A site made largely of β-strands poses an awkward chemical problem for a binder. Backbone groups need hydrogen-bond partners, nonpolar side chains need cover from water, and the charged residues among them are costly to bury. The target here, a DUF1830 domain-containing protein from Oscillatoriaceae, presented such a mixture to a nanobody of 125 residues. All structures and binding outcomes below were computed, and none has experimental support.

The target sequence was: MIETCESSLATSVEEVLCFYTNASTEIQIIRIENTQNIKLERIVFPSEKLLFVGESKAQLEIYTGSKGKEMLFDTIPCASLKLKN

The starting nanobody sequence was: DVQLVESGGGLVNPGGSLRLSCAASGRTSSIYISGWFRQAPGKEREFVVAIFKNGYTLDAVSLEGRFTISRDNAKNTVYLQINSLRPEDTAVYYCASSRSRYVVMQWLEDEFDYWGQGTLVTVSS

Here is the predicted structure of the unmutated complex.
Amino acid sequence: MIETCESSLATSVEEVLCFYTNASTEIQIIRIENTQNIKLERIVFPSEKLLFVGESKAQLEIYTGSKGKEMLFDTIPCASLKLKN
Amino acid sequence: DVQLVESGGGLVNPGGSLRLSCAASGRTSSIYISGWFRQAPGKEREFVVAIFKNGYTLDAVSLEGRFTISRDNAKNTVYLQINSLRPEDTAVYYCASSRSRYVVMQWLEDEFDYWGQGTLVTVSS
């Protein structure tokens, strides 16, 4: 009797190594949220390059502005930030 | 607290190969990134290669793929395979690890929390 039935296709998460550059002149706060909980949050200064592992279906959120009044500036799919090999 | 101990350094001939080991002990479950740096005489310490907890790797482009990192989770050990050794690869090699899930490339060395004491690799000229 073989218990090979994996019902986890819907629970499998594809992860990708992502590369992001803050090409602006503003300080940015970078967030990735798959749910209501924040999985990644980092301050990224102008010209800095960030490497991270993200879920391919997740989106990188970019916030700018004053502390406590950060505004969402952009949203980028992590899949589009994947490093090419 | 995490302790890292490198081993496997020594004298090798040009064109040869060497495998370095980095054994980790302590609170290793918090480590997300493990990596290797090196410092040649009179030079600043430089990044060689890293591996993320999920298995992705990152290597310095200037090293042309001659350096390969791997990990044995059962032994809490990270390896550095060095192939096609050249005299300019002579350096002290450091194992390092980070609790961060991400790194900023401009401050890569500063992103690593724990460091070994280093192991010397000498490639004869």
């Amino acid at each position: 009797m073989i218990e090979t039935c994996e019902s986890s296709l819907a629970t499998s998460v594809e992860e990708v190594l992502c590369f992001y550059t803050n090409a602006s002149t503003e300080i940015q706060i970078i967030r990735i949220e798959n749910t209501q909980n924040i999985k990644l949050e980092r301050i990224v200064f102008p010209s800095e390059k960030l490497l991270f592992v993200g879920e391919s279906k997740a989106q990188l959120e970019i916030y700018t502005g004053s502390k406590g009044k950060e505004m969402l500036f952009d949203t980028i799919p992590c899949a589009s930030l994947k490093l090419k090999n | 607290d995490v302790q890292l101990v490198e081993s496997g350094g020594g004298l090798v001939n040009p064109g040869g190969s060497l495998r370095l080991s980095c054994a980790a002990s302590g609170r290793t479950s918090s480590i997300y990134i493990s990596g290797w740096f090196r410092q040649a005489p009179g030079k600043e310490r430089e990044f060689v290669v890293a591996i993320f907890k999920n298995g992705y790797t990152l290597d310095a482009v200037s090293l042309e793929g001659r350096f390969t990192i791997s990990r044995d989770n059962a032994k809490n050990t990270v390896y550095l395979q060095i192939n096609s050794l050249r005299p300019e690869d002579t350096a002290v090699y450091y194992c390092a690890s980070s609790r961060s899930r991400y790194v900023v490339m401009q401050w890569l060395e500063d992103e690593f929390d724990y460091w070994g004491q280093g192991t010397l690799v000498t490639v004869s000229s």

Residues are numbered sequentially along each chain, not by an antibody scheme. In the starting model, the binder's CDR2 lay over target Glu15, Val16, Leu17, Leu51 and Val53. Its CDR3 formed backbone hydrogen bonds with target Lys49 and Leu51 and reached across to Leu40 and Arg42. Each candidate was made from the best design so far, called the reference, and compared with it.

The first candidate, Phe52 to Trp in CDR2, was predicted to be about as strong a binder as the reference. The phenyl ring had rested on target Leu17 and Val53, and the larger indole kept both and reached Leu51 as the binder moved. The added contact brought no net gain, and the edit was not retained.

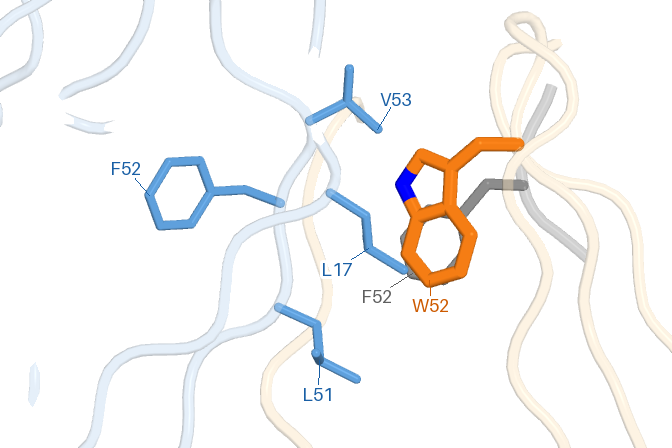
Binder Phe52 to Trp beside target Leu17, Leu51, Phe52 and Val53, with the old side chain gray, the new one orange and the target's residues blue. Throughout, dashed lines are the polar contacts of just the one model drawn; a bond that most other predictions lack is treated as absent in the text.

The candidate combining Tyr32 to Ile, Phe52 to Gln and Tyr102 to Lys showed sharply reduced predicted binding. It could not be placed reliably on the target, so only the old contacts offered clues. Tyr32, in CDR1, had merely grazed target Val53, but Tyr102, in CDR3, had lain against target Leu40, Arg42, Leu50 and Phe52. Replacing the rings at 52 and 102 plausibly removed nonpolar cover, and lysine may have been repelled by Arg42.

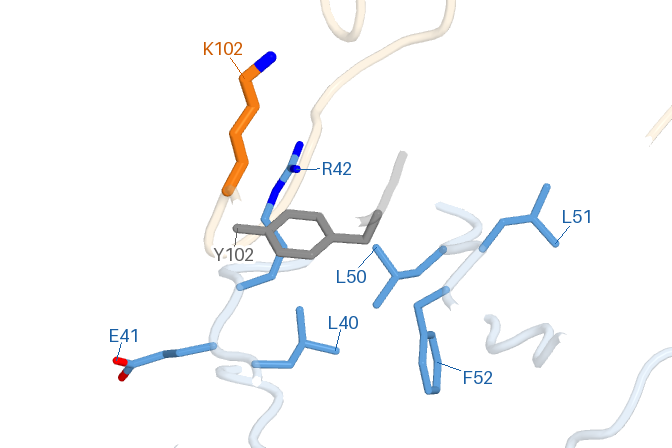
Binder Tyr102 to Lys, laid onto the reference pose, near target Leu40, Arg42, Leu50 and Phe52.

Adding Phe52 to Arg, Tyr102 to Trp and Met105 to Glu was expected to make binding much weaker. No dependable complex emerged. Met105, in CDR3, had hydrogen-bonded to target Lys49 through its backbone while its side chain lay along Lys49 and Leu51. Charges at 52 and 105 probably suited their leucine neighbours poorly, and the effect of tryptophan could not be separated from theirs.

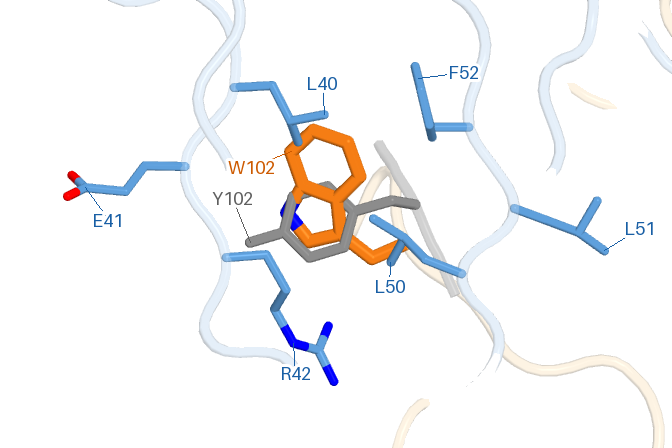
Binder Tyr102 to Trp, laid onto the reference pose, near target Leu40, Arg42, Leu50 and Phe52.

If Tyr32 to Ser, Phe52 to Lys and Tyr102 to Phe were introduced together, binding was predicted to weaken. The binder's placement was again uncertain. Lysine would bring a charge to target Leu17 and Val53, serine would remove a peripheral ring, and phenylalanine would keep the ring at 102 without its hydroxyl. The charge seemed the likeliest liability, although this candidate could not establish that.

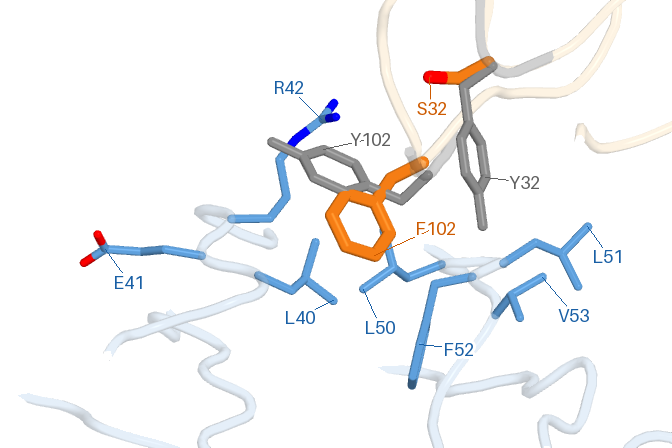
Binder Tyr102 to Phe and Tyr32 to Ser, laid onto the reference pose, with target Leu40, Arg42, Leu50, Phe52 and Val53.

For Val103 to Thr, in CDR3, the computed binding outlook was negative. Valine had both touched target Leu51 and shared a backbone hydrogen bond with it, whereas the variant had no trustworthy bound structure. Threonine is nearly the same shape as valine, so the loss suggested that a hydroxyl was unwelcome in this nonpolar setting.

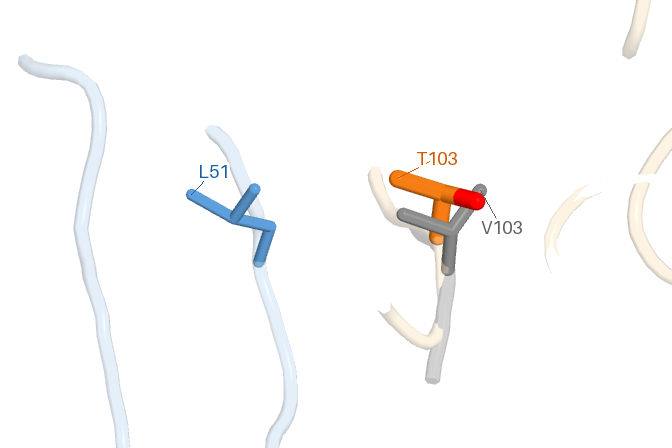
Binder Val103 to Thr beside target Leu51.

Set against the reference, the candidate with Asn54 to Arg, Tyr56 to Arg and Val103 to Tyr was a weaker predicted binder. In CDR2, Asn54 had hydrogen-bonded to target Glu15, while Tyr56 had bonded to that residue's backbone and covered Val16 and Leu17. Arginines might seem natural partners for a glutamate, but they would replace a compact amide and a ring beside nonpolar residues. With the new geometry unresolved, the loss could not be divided among the edits.

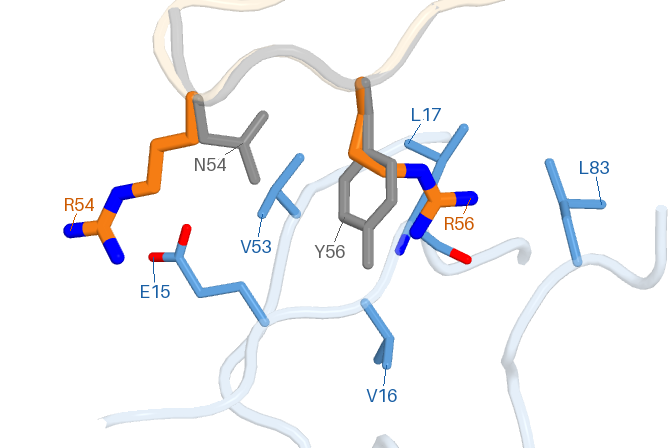
Binder Tyr56 to Arg and Asn54 to Arg, laid onto the reference pose, near target Glu15, Val16, Leu17 and Val53.

Tyr102 to Phe, made alone, showed greatly improved predicted binding. The ring still met target Leu40, Arg42, Leu50 and Phe52, and the residue gained a hydrogen bond to Arg42 involving the backbone. As the binder repositioned, its Arg101 reached target Leu40 and its Val103 lost side-chain contact with Leu51. Removing the hydroxyl probably spared the cost of burying a polar group. The result also implicated the edits at 32 or 52 in the earlier loss that included Phe102. This candidate became the reference.

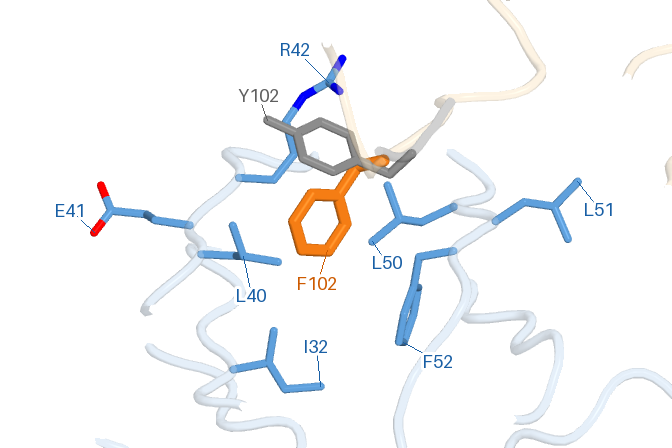
Binder Tyr102 to Phe among target Ile32, Leu40, Arg42, Leu50 and Phe52.

Adding Thr57 to Tyr, Phe102 to Leu and Met105 to Glu was expected to weaken binding greatly. Thr57, in CDR2, had only brushed target Leu17, and the model could not settle where the variant would sit. Leucine lacks the flat face that Phe102 had offered, and glutamate again put a charge beside target Leu51, despite the prospect of pairing with Lys49. Either could have contributed, as could the added bulk at 57.

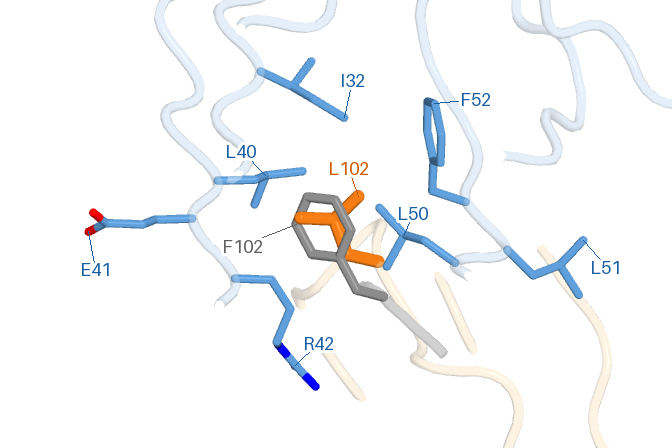
Binder Phe102 to Leu among target Ile32, Leu40, Arg42, Leu50 and Phe52.

With Phe52 to Gly and Met105 to Val introduced, binding was predicted to fall steeply. No credible arrangement was found. Glycine removed the whole side chain that had covered target Leu17 and Val53, and valine shortened the one beside Lys49 and Leu51. The combined loss of nonpolar surface was a reasonable explanation.

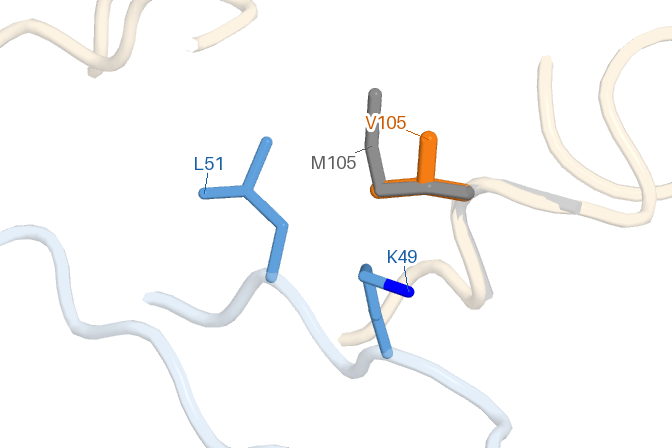
Binder Met105 to Val beside target Lys49 and Leu51.

The predicted binding outlook for Val103 to Phe was neutral. The backbone hydrogen bond to target Leu51 survived, and the ring found no contact of its own. In a somewhat altered orientation, binder Phe102 reached target Ile32 while binder Asn54 left target Val53, changes that may have offset each other. The reference kept its valine.

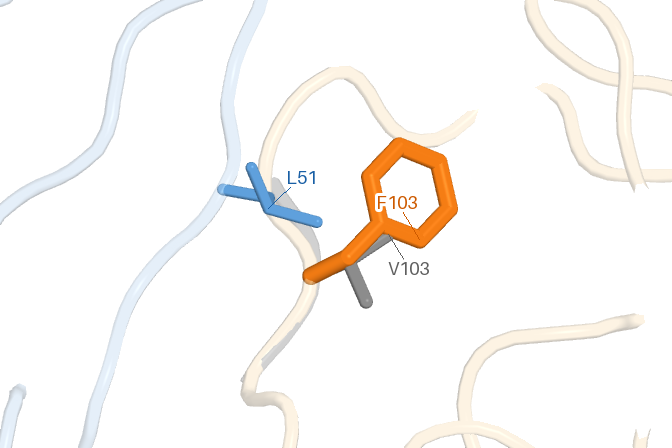
Binder Val103 to Phe beside target Leu51.

The candidate carrying Tyr32 to Phe, Asn54 to Asp and Leu58 to Arg was modelled as a weaker binder than the reference. Phe32 made firmer contact with target Val53, but Asp54 left Val53 and only skimmed Leu17. Arg58, in CDR2, gave up target Leu51 for a faint touch on Phe19.

The binder also moved. Its Arg101 exchanged target Leu40 for a salt bridge to Glu15 and a backbone hydrogen bond with Val53, its Tyr56 exchanged target Val16 for Leu83, and its Phe52 lost Val53. The new polar bonds apparently did not repay the disturbed nonpolar contacts.

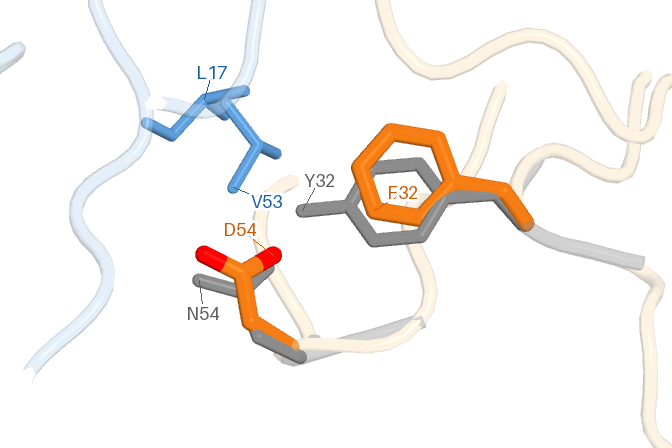
Binder Asn54 to Asp and Tyr32 to Phe near target Leu17 and Val53, with the old binder laid onto the new pose.

The combination of Asn54 to Phe, Tyr56 to Val and Val104 to Glu showed greatly reduced computed binding. Its bound geometry was not established. Valine at 56 could neither reproduce tyrosine's hydrogen bond to target Glu15 nor easily span Val16 and Leu17, and a ring at 54 may have crowded Val53. Val104, in CDR3, had rested against target Glu48, so glutamate there risked repulsion.

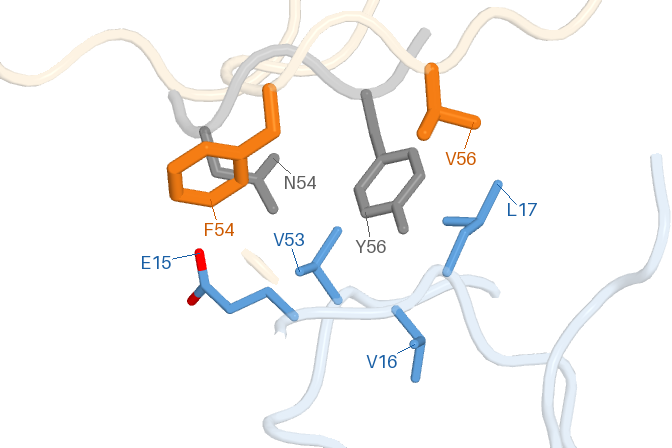
Binder Tyr56 to Val and Asn54 to Phe near target Glu15, Val16, Leu17 and Val53.

Adding Val103 to Leu was expected to make binding tighter. Like valine, leucine held target Leu51 only through a backbone hydrogen bond. The visible change was next door, where binder Phe102 gained target Ile30 and lost its hydrogen bond to Arg42. Leucine may have helped that ring settle, but its own contacts did not explain the gain. This candidate became the reference.

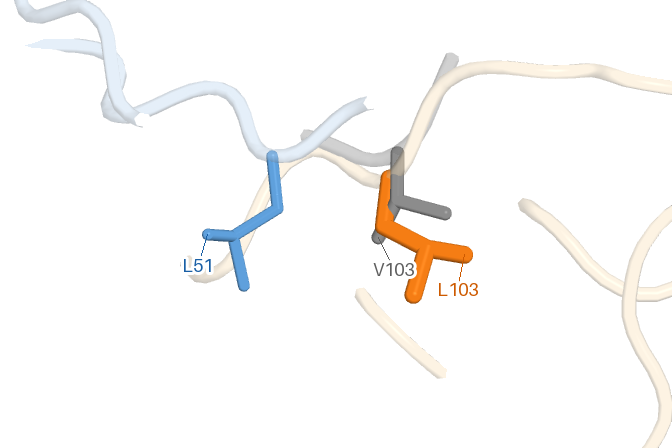
Binder Val103 to Leu beside target Leu51.

If Asn54 to Ile, Tyr56 to Trp and Val104 to Arg were introduced, binding was predicted to weaken markedly. Ile54 touched target Glu15 and Val53 but could not make asparagine's hydrogen bond to Glu15. Trp56 kept Leu17 while losing Val16 and the bond to the Glu15 backbone. Arg104 retained target Glu48 and reached Leu50, but also brought its positive charge close to target Arg42. Lost hydrogen bonds and repulsion could both have mattered.

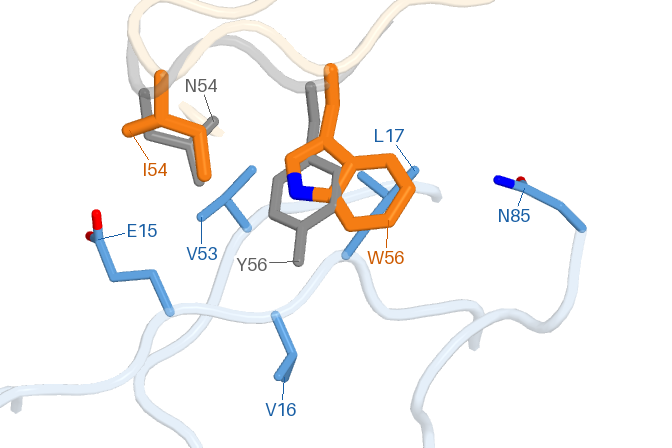
Binder Tyr56 to Trp and Asn54 to Ile near target Glu15, Val16, Leu17 and Val53.

For Gln106 to Tyr, in CDR3, the computed outlook was strongly negative. Glutamine had hydrogen-bonded to the backbone of target Ser47 and Lys49 and lain against Glu48 and Lys49. Tyrosine made no lasting contact, and gains elsewhere, binder Tyr56 with target Glu15 and binder Val104 with target Leu50, did not compensate. The slender amide appeared to satisfy backbone groups that a rigid ring could not reach.

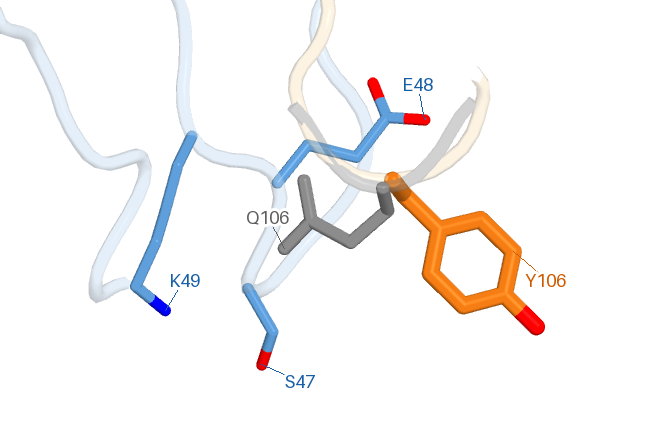
Binder Gln106 to Tyr near target Ser47, Glu48 and Lys49.

Compared with the reference, the candidate pairing Phe52 to Trp with Tyr56 to Phe was a stronger predicted binder. Trp52 kept target Leu17 and Val53 and exchanged target Phe52 for Leu51. Phe56 gave up the hydrogen bond to the Glu15 backbone but spread over Glu15, Val16, Leu17 and Val53, while binder Asn54 also came to rest against Glu15. Broader nonpolar cover seemed to outweigh the lost bond. Tryptophan alone had been neutral in the starting design, so the gain could have come from Phe56, the pairing or the changed background. Both edits entered the reference.

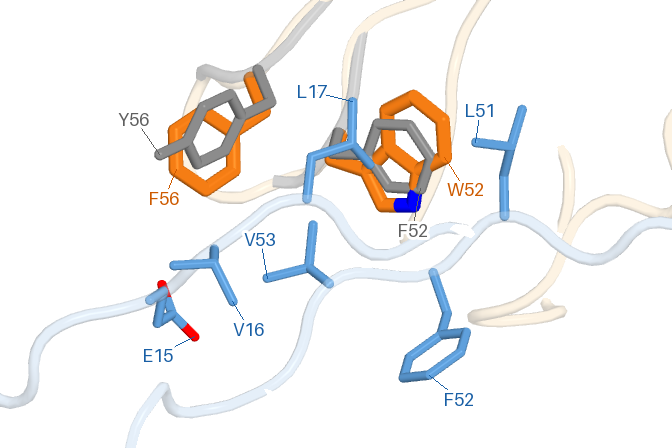
Binder Tyr56 to Phe and Phe52 to Trp with target Glu15, Val16, Leu17, Leu51, Phe52 and Val53.

The candidate with Asn54 to Gln, Leu58 to Phe and Met105 to Ile showed improved predicted binding. Gln54 preserved the hydrogen bond to target Glu15 and the contact with Val53, and Phe58 stayed on Leu51. Ile105 kept methionine's interactions with Lys49 and Leu51 and added Phe19, while binder Trp52 gained target Phe52. Each edit preserved its position's chemical character, and together they may have filled the interface more closely. None was tested alone, and all were carried forward.

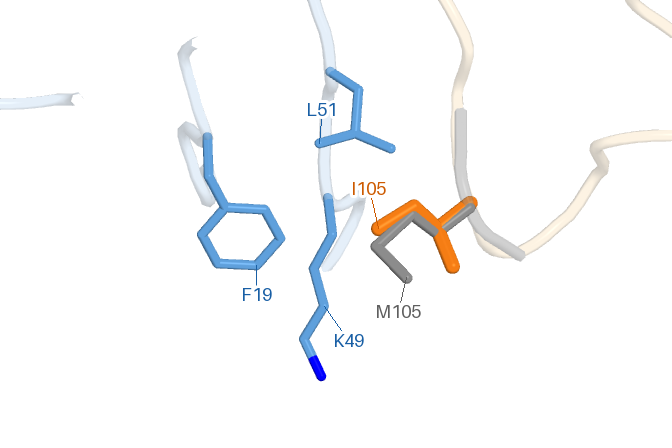
Binder Met105 to Ile beside target Phe19, Lys49 and Leu51.

Adding Trp52 to Glu and Arg101 to Pro was expected to make binding far weaker. Glutamate retained only target Val53, abandoning Leu17, Leu51 and Phe52, and binder Gln54 lost its hydrogen bond to Glu15. Pro101, in CDR3, still touched target Leu40, and binder Phe102 gained Glu41 and a hydrogen bond to Arg42. Uncovering the nonpolar patch was the more evident cost, though proline might also have strained the loop.

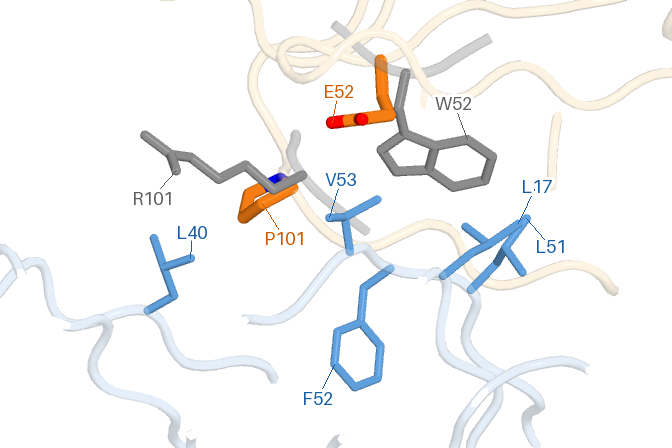
Binder Trp52 to Glu and Arg101 to Pro with target Leu17, Leu40, Leu51, Phe52 and Val53.

The best design overall therefore carried Phe52 to Trp, Asn54 to Gln, Tyr56 to Phe, Leu58 to Phe, Tyr102 to Phe, Val103 to Leu and Met105 to Ile. It was predicted to bind far better than the starting nanobody, with a confidently modelled interface.

Its sequence was: DVQLVESGGGLVNPGGSLRLSCAASGRTSSIYISGWFRQAPGKEREFVVAIWKQGFTFDAVSLEGRFTISRDNAKNTVYLQINSLRPEDTAVYYCASSRSRFLVIQWLEDEFDYWGQGTLVTVSS

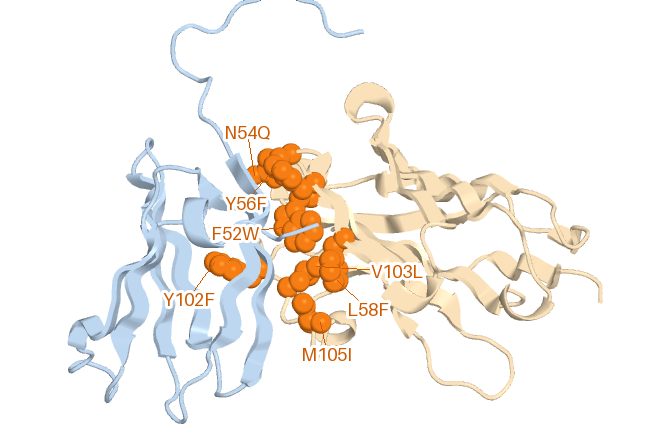
The final complex, with the target pale blue, the binder pale orange and side chains that differ from the start as orange spheres.

Taken together, the predictions favored nonpolar cover of the target's strands, held by a few well-placed polar groups. In the binder's CDR2, they favored aromatic rings at 52, 56 and 58 over target Leu17, Leu51 and Val53, with an amide at 54 bonding to Glu15. In CDR3, the clearest preference was for phenylalanine over tyrosine at 102, against target Leu40, Arg42, Leu50 and Phe52. Leucine at 103 and isoleucine at 105 accompanied the backbone pairing with target Leu51 and Lys49, and Gln106 was worth keeping for its bonds to the target backbone. Binder Trp107 and Glu111, bonded to target Glu48 and Arg42, were never varied.

The predictions disfavored threonine at 103 and tyrosine at 106, each tested alone. They also disfavored candidates that removed the ring at 52 or 102, or put a charge at 52, 54, 56, 58, 104 or 105, although those edits always came with others. Even beside the target's charged residues, the favored side chains at the edited positions were uncharged.